The site on the PTS sugar transporter subunit IIB from Bacillota posed a problem of mixed chemistry. A largely helical surface placed exposed backbone and a hydrophobic patch of valine, leucine and methionine beside a cluster of acidic side chains. A binder had to cover the nonpolar surface while leaving the neighboring polar groups either paired or open to water. A script chose swaps in a 93-residue minibinder, making each design from the current lead. All structures and binding outcomes described here were computed, and none was measured in an experiment.

Target sequence: MIKQKIQKIMYCCGNGVGTSLVMQMTIEEALDILGIQDIEVIFGPLSEISSDKADLFVVSQELLGCLGGLPAIGLDDLMDSELAAEQLKSALGIE

Starting binder sequence: QFLSLLRILFNEEDAEELAELIEGFKDPSARKSLISIAILAAKRRRRKGERISRKEAIRELLEPFRRLRPEIGEEDRPVVRKIERLLERAINQ

Computed backbone of the complex, before any changes:
Amino acid sequence: MIKQKIQKIMYCCGNGVGTSLVMQMTIEEALDILGIQDIEVIFGPLSEISSDKADLFVVSQELLGCLGGLPAIGLDDLMDSELAAEQLKSALGIE
Amino acid sequence: QFLSLLRILFNEEDAEELAELIEGFKDPSARKSLISIAILAAKRRRRKGERISRKEAIRELLEPFRRLRPEIGEEDRPVVRKIERLLERAINQ
């Protein structure tokens, strides 16, 4: 995968009461762990995912197969911000 | 484990009350998300230490809790109100 300068992340979640809030908190904490302040994070439904919406897509693991080759990661644990930070660090190309 | 994480944010009495209120939720999906939000807030406070105050960490729990509220069914609304009052009281102490 060609790593581009990532300025915008879009996240999507599956069904469940409050699942988007949990993912938002996890992603925002993961970015804070990495010391990143200049990436925009937006939420959107799976049906609106396209290459022009964001530079990286973050989904729950069960949705990863729906992304059709877009640059994406599936979070291994929606409640583990340290693990999410490791996954984001890899996807963002940061050392 | 959950109760010990809550004590990062709350005194023993409030942590016990909050845990009991959450256990009383009838909707298991809402209960799971509430537990998740509280754990995330407690772990964030633990990571940041004195860089954020206890009151600010509780506000970071209260804000998502209020956004969750519209998704919660009527049978759990009385418990939601009790939790919100507890969080507001804890911020003002």

In the starting model, binder helix 3 ran along the site. At one end, its Ser29 and Ser33 hydrogen-bonded to the backbone of target Val17. In the middle, its Ser36, Ile37, Ile39 and Leu40 covered target Val22, Met25 and Met79. At the other end, its Arg44, Arg47 and Lys48 made salt bridges in the acidic patch formed by target Glu29 and Asp32. Binder helix 4 lay alongside, meeting target Val17, Gly18, Leu21, Gln24 and Met25.

## Design 1: Lys43→Arg, Ile58→Leu

Swapping Lys43→Arg together with Ile58→Leu improved predicted binding, and this design became the current lead. Lys43 had no stable partner, whereas Arg43 hydrogen-bonded to the backbone of target Met79, a role suited to the long reach and multiple donors of arginine. Position 58 stayed out of contact. Elsewhere, binder Ile37 gained packing against target Leu21, and binder Leu40 against target Val22. The new hydrogen bond was a plausible contributor, but neither swap was tested alone.

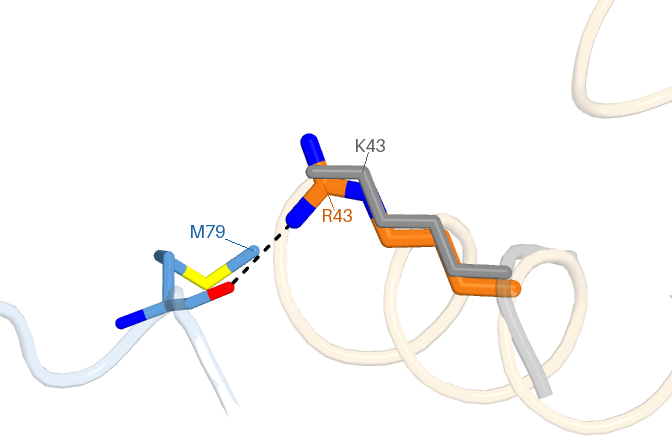
Lys43→Arg beside target Met79, with the old side chain in gray, the new one in orange and the target in blue. In every panel, a dashed line is a polar contact in that particular model; some don't hold up in repeat predictions, and the text doesn't count them.

## Design 2: Ala30→Trp, Arg47→Phe, Leu68→Val

The combination of Ala30→Trp, Arg47→Phe and Leu68→Val gave a far poorer predicted binder and was dropped. In the lead, Ala30 grazed target Val17, Leu68 rested against it, and Arg47 paired with target Glu29 and Asp32. The variant could not be placed reliably, so its contacts were unknown. Phenylalanine cannot form salt bridges, but the changes in size near target Val17 may also have mattered.

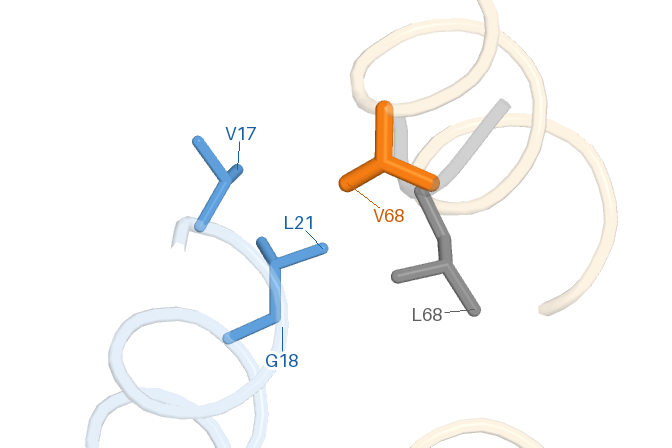
Leu68→Val with target Val17, Gly18 and Leu21.

## Design 3: Ser33→Tyr, Ala41→Ile, Arg67→Phe

With Ser33→Tyr, Ala41→Ile and Arg67→Phe, predicted binding was greatly reduced, and the lead stood. Ser33 had sat against target Val17 and Gly18, Ala41 had lightly touched target Met25, and Arg67 had hydrogen-bonded to target Gln24 while lying on Leu21. No dependable complex emerged. Crowding where small residues had been enlarged and loss of the glutamine contact were both possible causes.

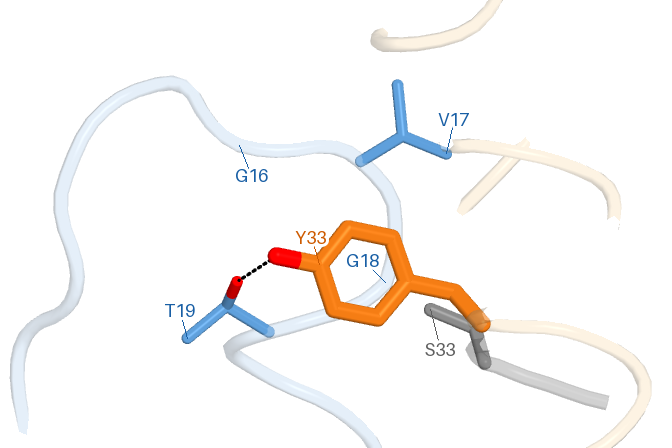
Ser33→Tyr with target Gly16, Val17, Gly18 and Thr19.

## Design 4: Ser36→Arg

The single swap Ser36→Arg sharply reduced predicted binding and was not kept. Serine had fitted against target Val22 and Met79, while the arginine variant had no well-defined position on the target. A long, charged side chain may have been hard to accommodate beside these nonpolar residues in this particular lead, although no modeled contact established the cause.

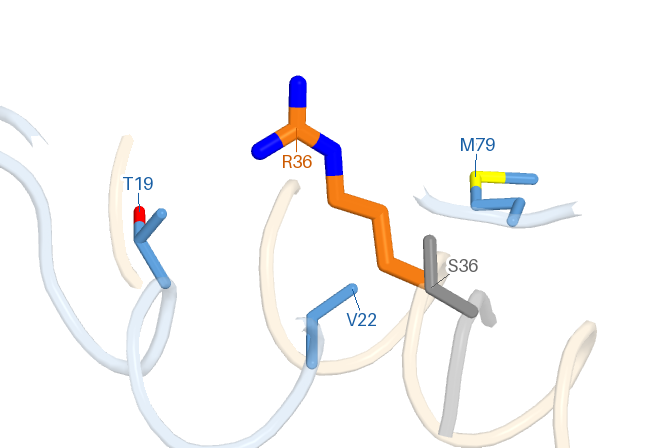
Ser36→Arg with target Thr19, Val22 and Met79.

## Design 5: Ile37→Phe

Ile37→Phe produced a much poorer predicted binder, so isoleucine stayed. It had packed against target Leu21 and Met25, and with phenylalanine the binding arrangement became uncertain. Because both residues are hydrophobic, the result suggested a problem of shape, with a larger, rigid ring fitting poorly where a branched aliphatic chain had sat.

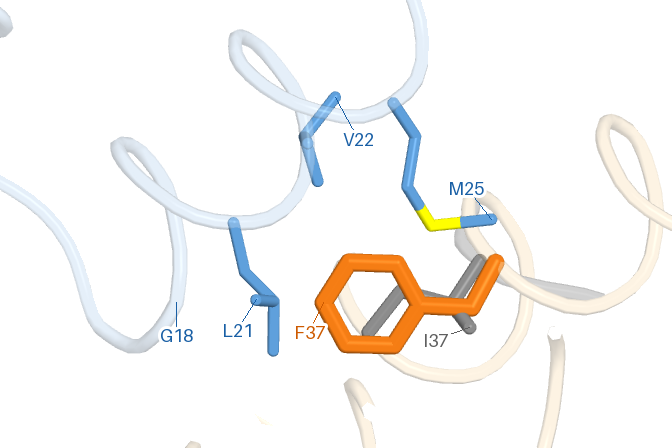
Ile37→Phe, laid onto the earlier design's pose, with target Gly18, Leu21, Val22 and Met25.

## Design 6: Arg44→Tyr, Arg45→Leu, Lys55→Arg

Predicted binding was strongly reduced by Arg44→Tyr, Arg45→Leu and Lys55→Arg, which were all discarded. Of the original residues, only Arg44 had steadily engaged the target, through salt bridges to Glu29 and Asp32. The variant yielded no trustworthy pose. Removing positive charge near the acidic patch was the likeliest explanation, though the swaps were not separated.

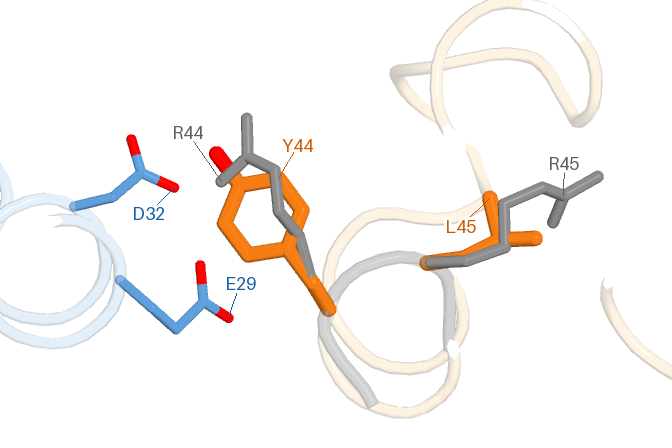
Arg44→Tyr and Arg45→Leu, laid onto the earlier design's pose, with target Glu29 and Asp32.

## Design 7: Ala57→Val

Ala57→Val made a better predicted binder and was carried forward in the new lead. Neither alanine nor valine at this helix 4 position made lasting contact with the target. Nearby, however, binder Leu61 came to rest on target Met25, while binder Pro64 left Met25 and binder Arg67 lost its packing on target Leu21. The larger side chain may have acted indirectly, by adjusting how helix 4 sat over the hydrophobic patch.

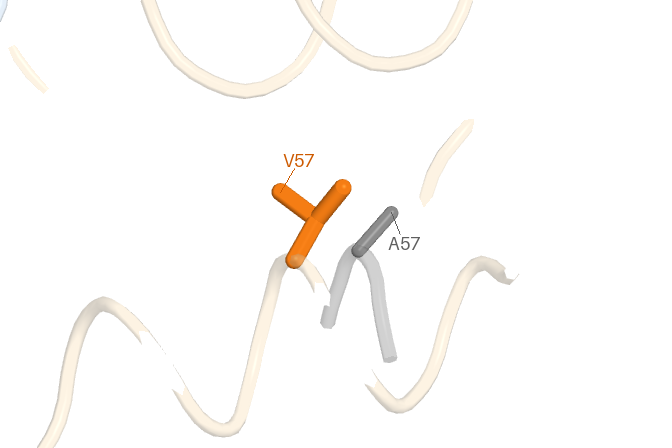
Ala57→Val, with no target residue close enough to be drawn.

## Design 8: Ser36→Arg

When Ser36→Arg was made in the new lead, predicted binding was essentially unchanged, and serine was retained. Ser36 now touched only target Met79, whereas arginine reached Val22 as well, presumably using the aliphatic part of its side chain. The same swap had been very costly in design 4, before Ala57→Val, so tolerance at this position appeared to depend on the rest of the binder.

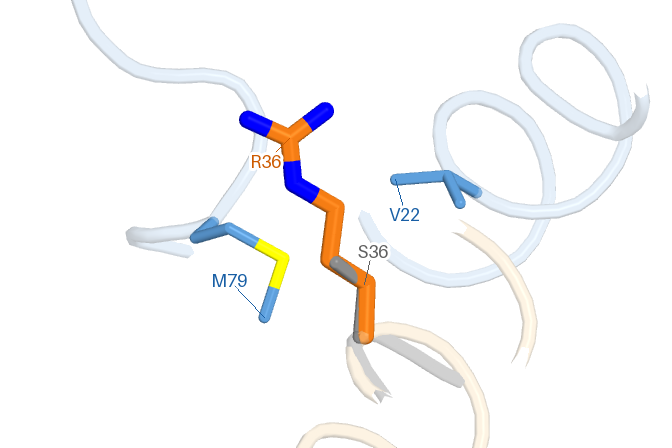
Ser36→Arg with target Val22 and Met79.

## Design 9: Arg47→Asp

Arg47→Asp greatly reduced predicted binding and was rejected. Arginine had formed salt bridges with target Glu29 and Asp32 and leaned on Ile33, and aspartate kept none of these contacts. Binder Arg44 also lost its bridge to target Asp32, and a new bridge from binder Lys48 to target Glu29 did not make up the difference. A short carboxylate facing the acidic patch probably replaced attraction with repulsion.

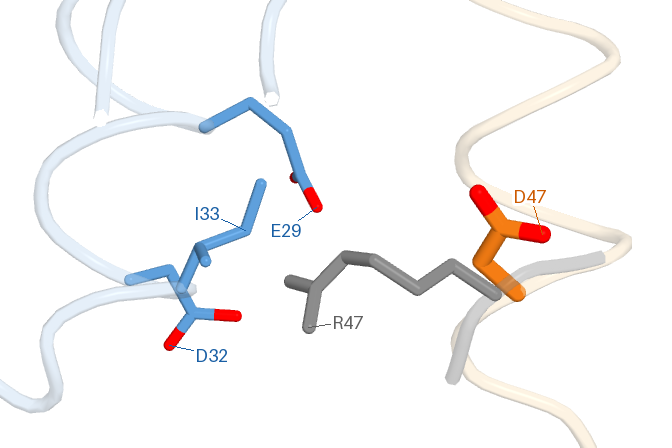
Arg47→Asp with target Glu29, Asp32 and Ile33.

## Design 10: Ser33→Lys

The design carrying Ser33→Lys was a far poorer predicted binder and was set aside. Serine had hydrogen-bonded to the backbone of target Val17 and nestled against Gly18, but the lysine variant could not be positioned with confidence. Glycine lets a partner approach the main chain closely, which may have left too little room for a long side chain.

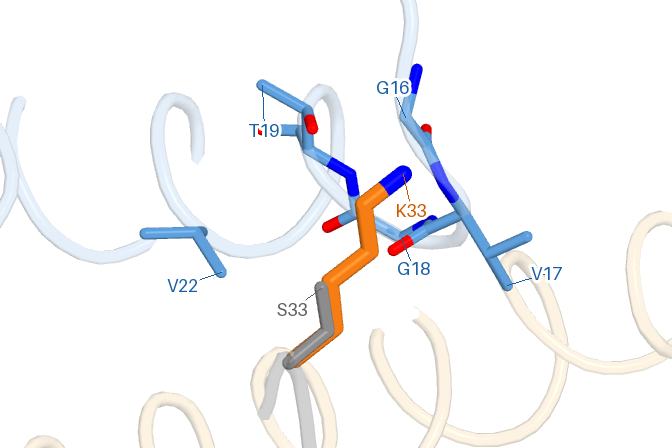
Ser33→Lys, laid onto the earlier design's pose, with target Gly16, Val17, Gly18, Thr19 and Val22.

## Design 11: Ser29→Tyr

After Ser29→Tyr, predicted binding was much reduced, and the lead stayed as it was. In that lead, serine only brushed target Gly16 and Val17, and tyrosine made a similarly marginal contact with Val17. These contacts did not explain so large a loss.

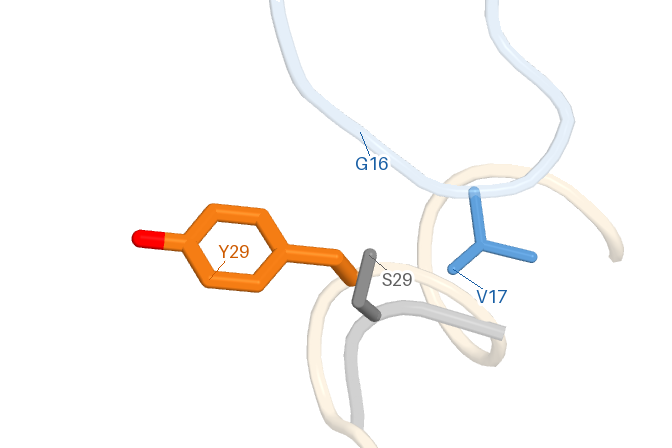
Ser29→Tyr with target Gly16 and Val17.

## Design 12: Ile39→Tyr, Arg47→Glu, Leu61→Tyr

Together, Ile39→Tyr, Arg47→Glu and Leu61→Tyr gave a much poorer predicted binder, and none was kept. Ile39 had covered target Met79, Leu61 had covered target Met25, and Arg47 had paired with the acidic patch. The new complex was too uncertain to interpret. The charge reversal resembled that of design 9, but bulky phenol rings beside the methionines could also have contributed.

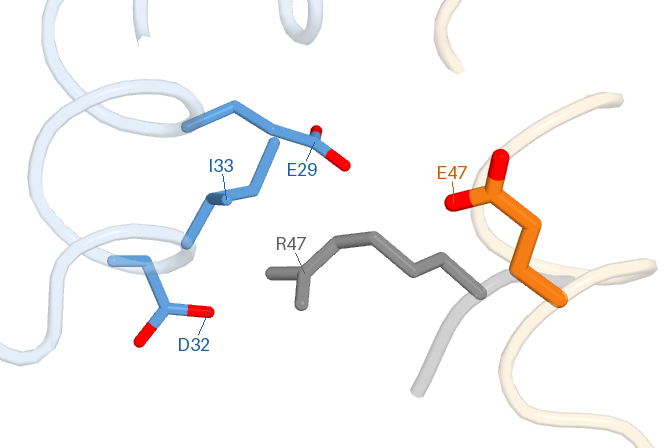
Arg47→Glu with target Glu29, Asp32 and Ile33.

## Design 13: Ser33→Tyr

On its own, Ser33→Tyr sharply reduced predicted binding and was discarded. The close fit of serine against target Val17 and Gly18 gave way to a complex with no reliable arrangement. As with lysine, excess size was a reasonable inference. This swap might therefore have sufficed for the loss in design 3, although that design came from an earlier lead.

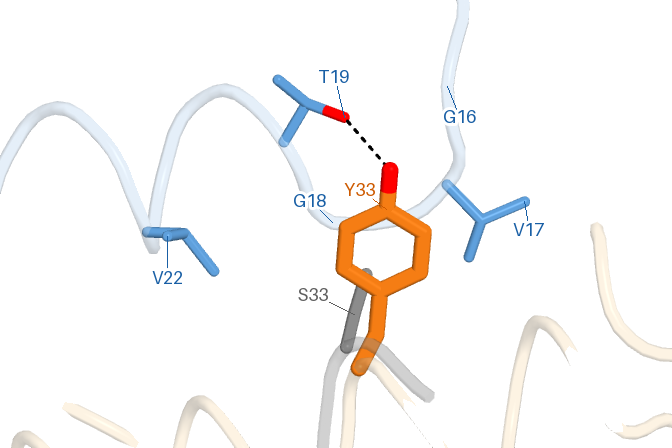
Ser33→Tyr with target Gly16, Val17, Gly18, Thr19 and Val22.

## Design 14: Leu40→His, Arg47→Ser, Arg67→Ile

Combining Leu40→His, Arg47→Ser and Arg67→Ile left predicted binding greatly reduced, so the lead was retained. Leu40 had lain amid target Val22, Met25 and Met79, a nonpolar setting ill suited to histidine. Serine could not reproduce the salt bridges of Arg47, nor isoleucine the hydrogen bond from Arg67 to target Gln24. No credible pose was obtained, and any of these changes could have been responsible.

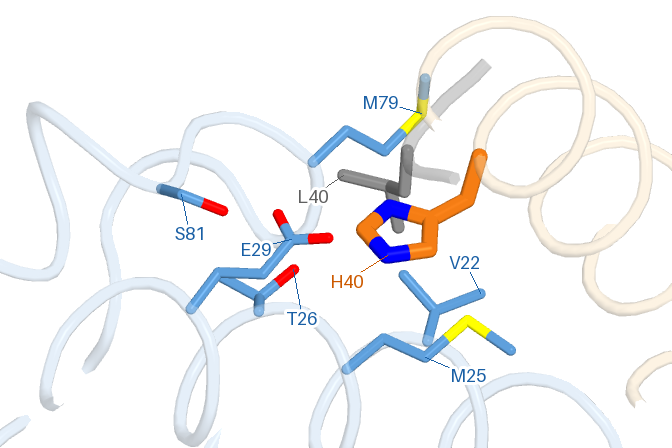
Leu40→His with target residues including Val22, Met25, Thr26 and Met79.

## Design 15: Ser33→Asp, Lys48→Arg, Pro64→Lys

With Ser33→Asp, Lys48→Arg and Pro64→Lys, predicted binding was improved, and all three swaps entered the current lead. Asp33 stayed against target Gly18 but lacked the hydrogen bond to Val17. Arg48 bridged to target Glu29 and Asp32, where lysine had reached only Asp32. Lys64 lay across target Leu21 and Met25, presumably through its methylene chain, where proline had touched only Leu21.

Elsewhere, binder Arg44 exchanged its bridge to target Asp32 for one to Glu28 and hydrogen-bonded to the backbone of target Met25. Binder Ala30 and Ile37 lost packing on target Val17 and Met25, respectively. Broader pairing with the acidic patch may have outweighed these losses, but no single swap could be credited. The tolerance of aspartate in this combination suggested that compactness mattered more at position 33 than the serine hydrogen bond.

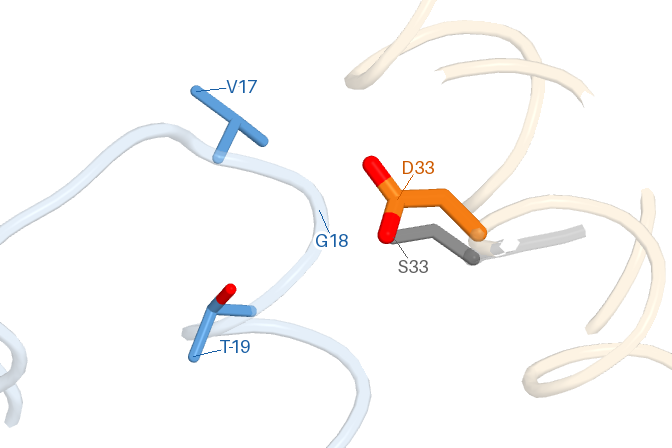
Ser33→Asp with target Val17, Gly18 and Thr19.

## Design 16: Arg67→Glu

Arg67→Glu left predicted binding about the same and was not adopted. Both side chains rested on target Leu21, and binder Ile37 regained contact with target Met25. Arg67 had no salt bridge to the target to lose, which probably explained why charge reversal was tolerated here, in contrast to position 47.

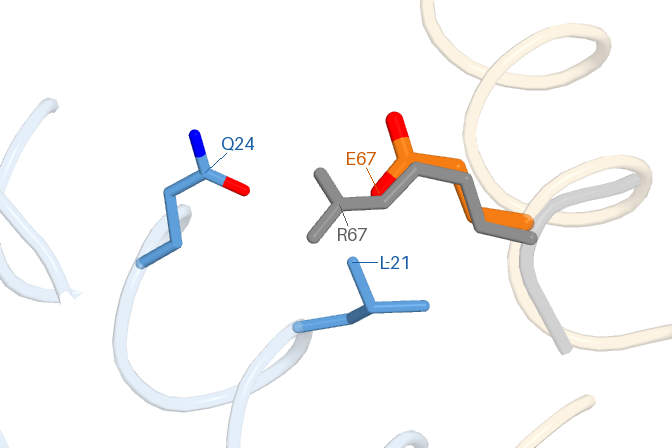
Arg67→Glu with target Leu21 and Gln24.

## Design 17: Arg47→His

The swap Arg47→His yielded a far poorer predicted binder, and arginine stayed. Histidine preserved packing on target Asp32 and Ile33 and hydrogen-bonded to Asp32, but the salt bridges disappeared. Binder Arg44 also lost its hydrogen bond to the backbone of target Met25. Since histidine is shorter and mostly neutral, the position appeared to require the charge and reach of arginine.

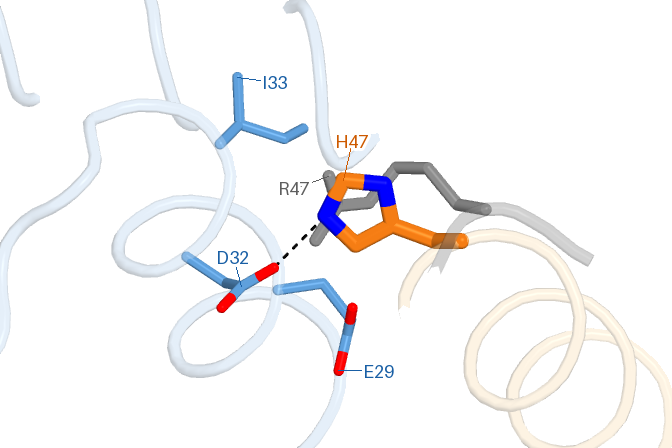
Arg47→His with target Glu29, Asp32 and Ile33.

## Design 18: Ala41→Leu, Leu68→Glu

Pairing Ala41→Leu with Leu68→Glu strongly reduced predicted binding, and both were dropped. Ala41 had only skimmed target Met25, while Leu68 had packed against target Val17 and Leu21. The variant's placement remained unresolved. A carboxylate on that nonpolar surface would be costly to desolvate, although added bulk at position 41 could not be excluded as a cause.

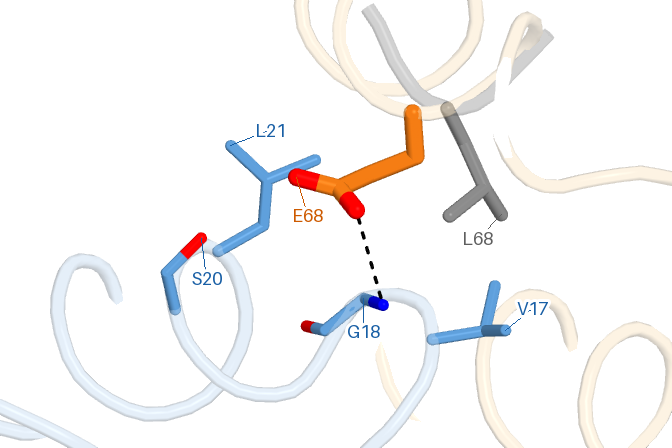
Leu68→Glu with target Val17, Gly18, Ser20 and Leu21.

## Design 19: Glu13→Arg

Following Glu13→Arg, predicted binding was effectively unchanged, and the lead was kept. Neither residue at this position in binder helix 2 had a steady target contact. Positive charge thus seemed to offer little when added away from the target's acidic side chains.

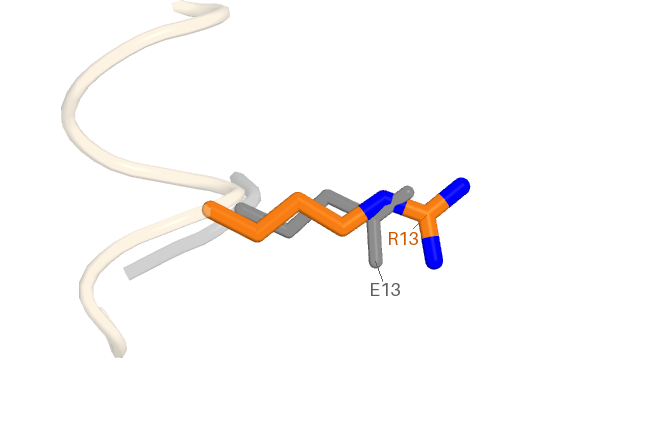
Glu13→Arg, with no target residue close enough to be drawn.

## The resulting binder and the preferences of the site

Design 15 was the best overall, a far better predicted binder than the start, with a confidently modeled interface. It carried Ser33→Asp, Lys43→Arg, Lys48→Arg, Ala57→Val, Ile58→Leu and Pro64→Lys.

Final binder sequence: QFLSLLRILFNEEDAEELAELIEGFKDPSARKDLISIAILAARRRRRRGERISRKEVLRELLEKFRRLRPEIGEEDRPVVRKIERLLERAINQ

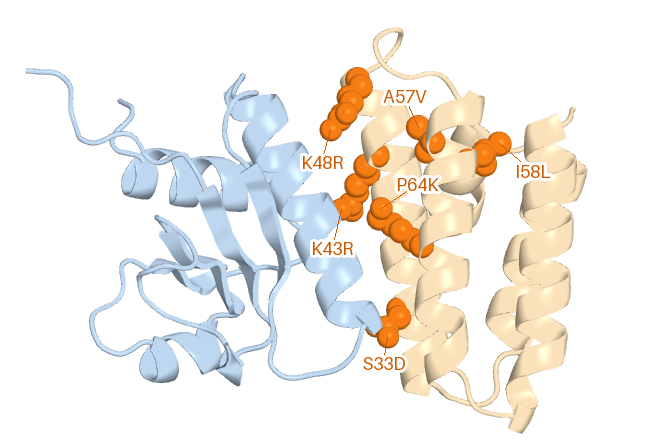
The whole final complex, with the target in pale blue, the binder in pale orange and the side chains that differ from the start as orange spheres.

The predictions favored long, positively charged side chains opposite the acidic patch. Binder Arg44, Arg47, Arg48 and the loop residue Arg51 together engaged target Glu28, Glu29 and Asp32, with the clearest evidence at position 47, where neither aspartate nor histidine could substitute. Over the hydrophobic patch, the models favored aliphatic residues: binder Ile37 on target Leu21, Ile39 on target Met79, Leu40 amid target Val22, Met25 and Met79, and Leu68 on target Val17 and Leu21. Binder Lys64 extended this cover, Arg43 bonded to the backbone of target Met79, and Val57 helped without a direct contact. Against target Gly18, binder position 33 suited a compact residue such as serine or aspartate.

The predictions disfavored long or bulky residues at binder position 33, aromatic rings at positions 29 and 37, and loss of positive charge at position 47. Polar replacements for binder Leu40 or Leu68 and removal of Arg44 also looked unfavorable, though only in combined swaps. Arginine at position 36 was at best neutral, while positions 13 and 67 accepted a reversal of charge with little predicted effect.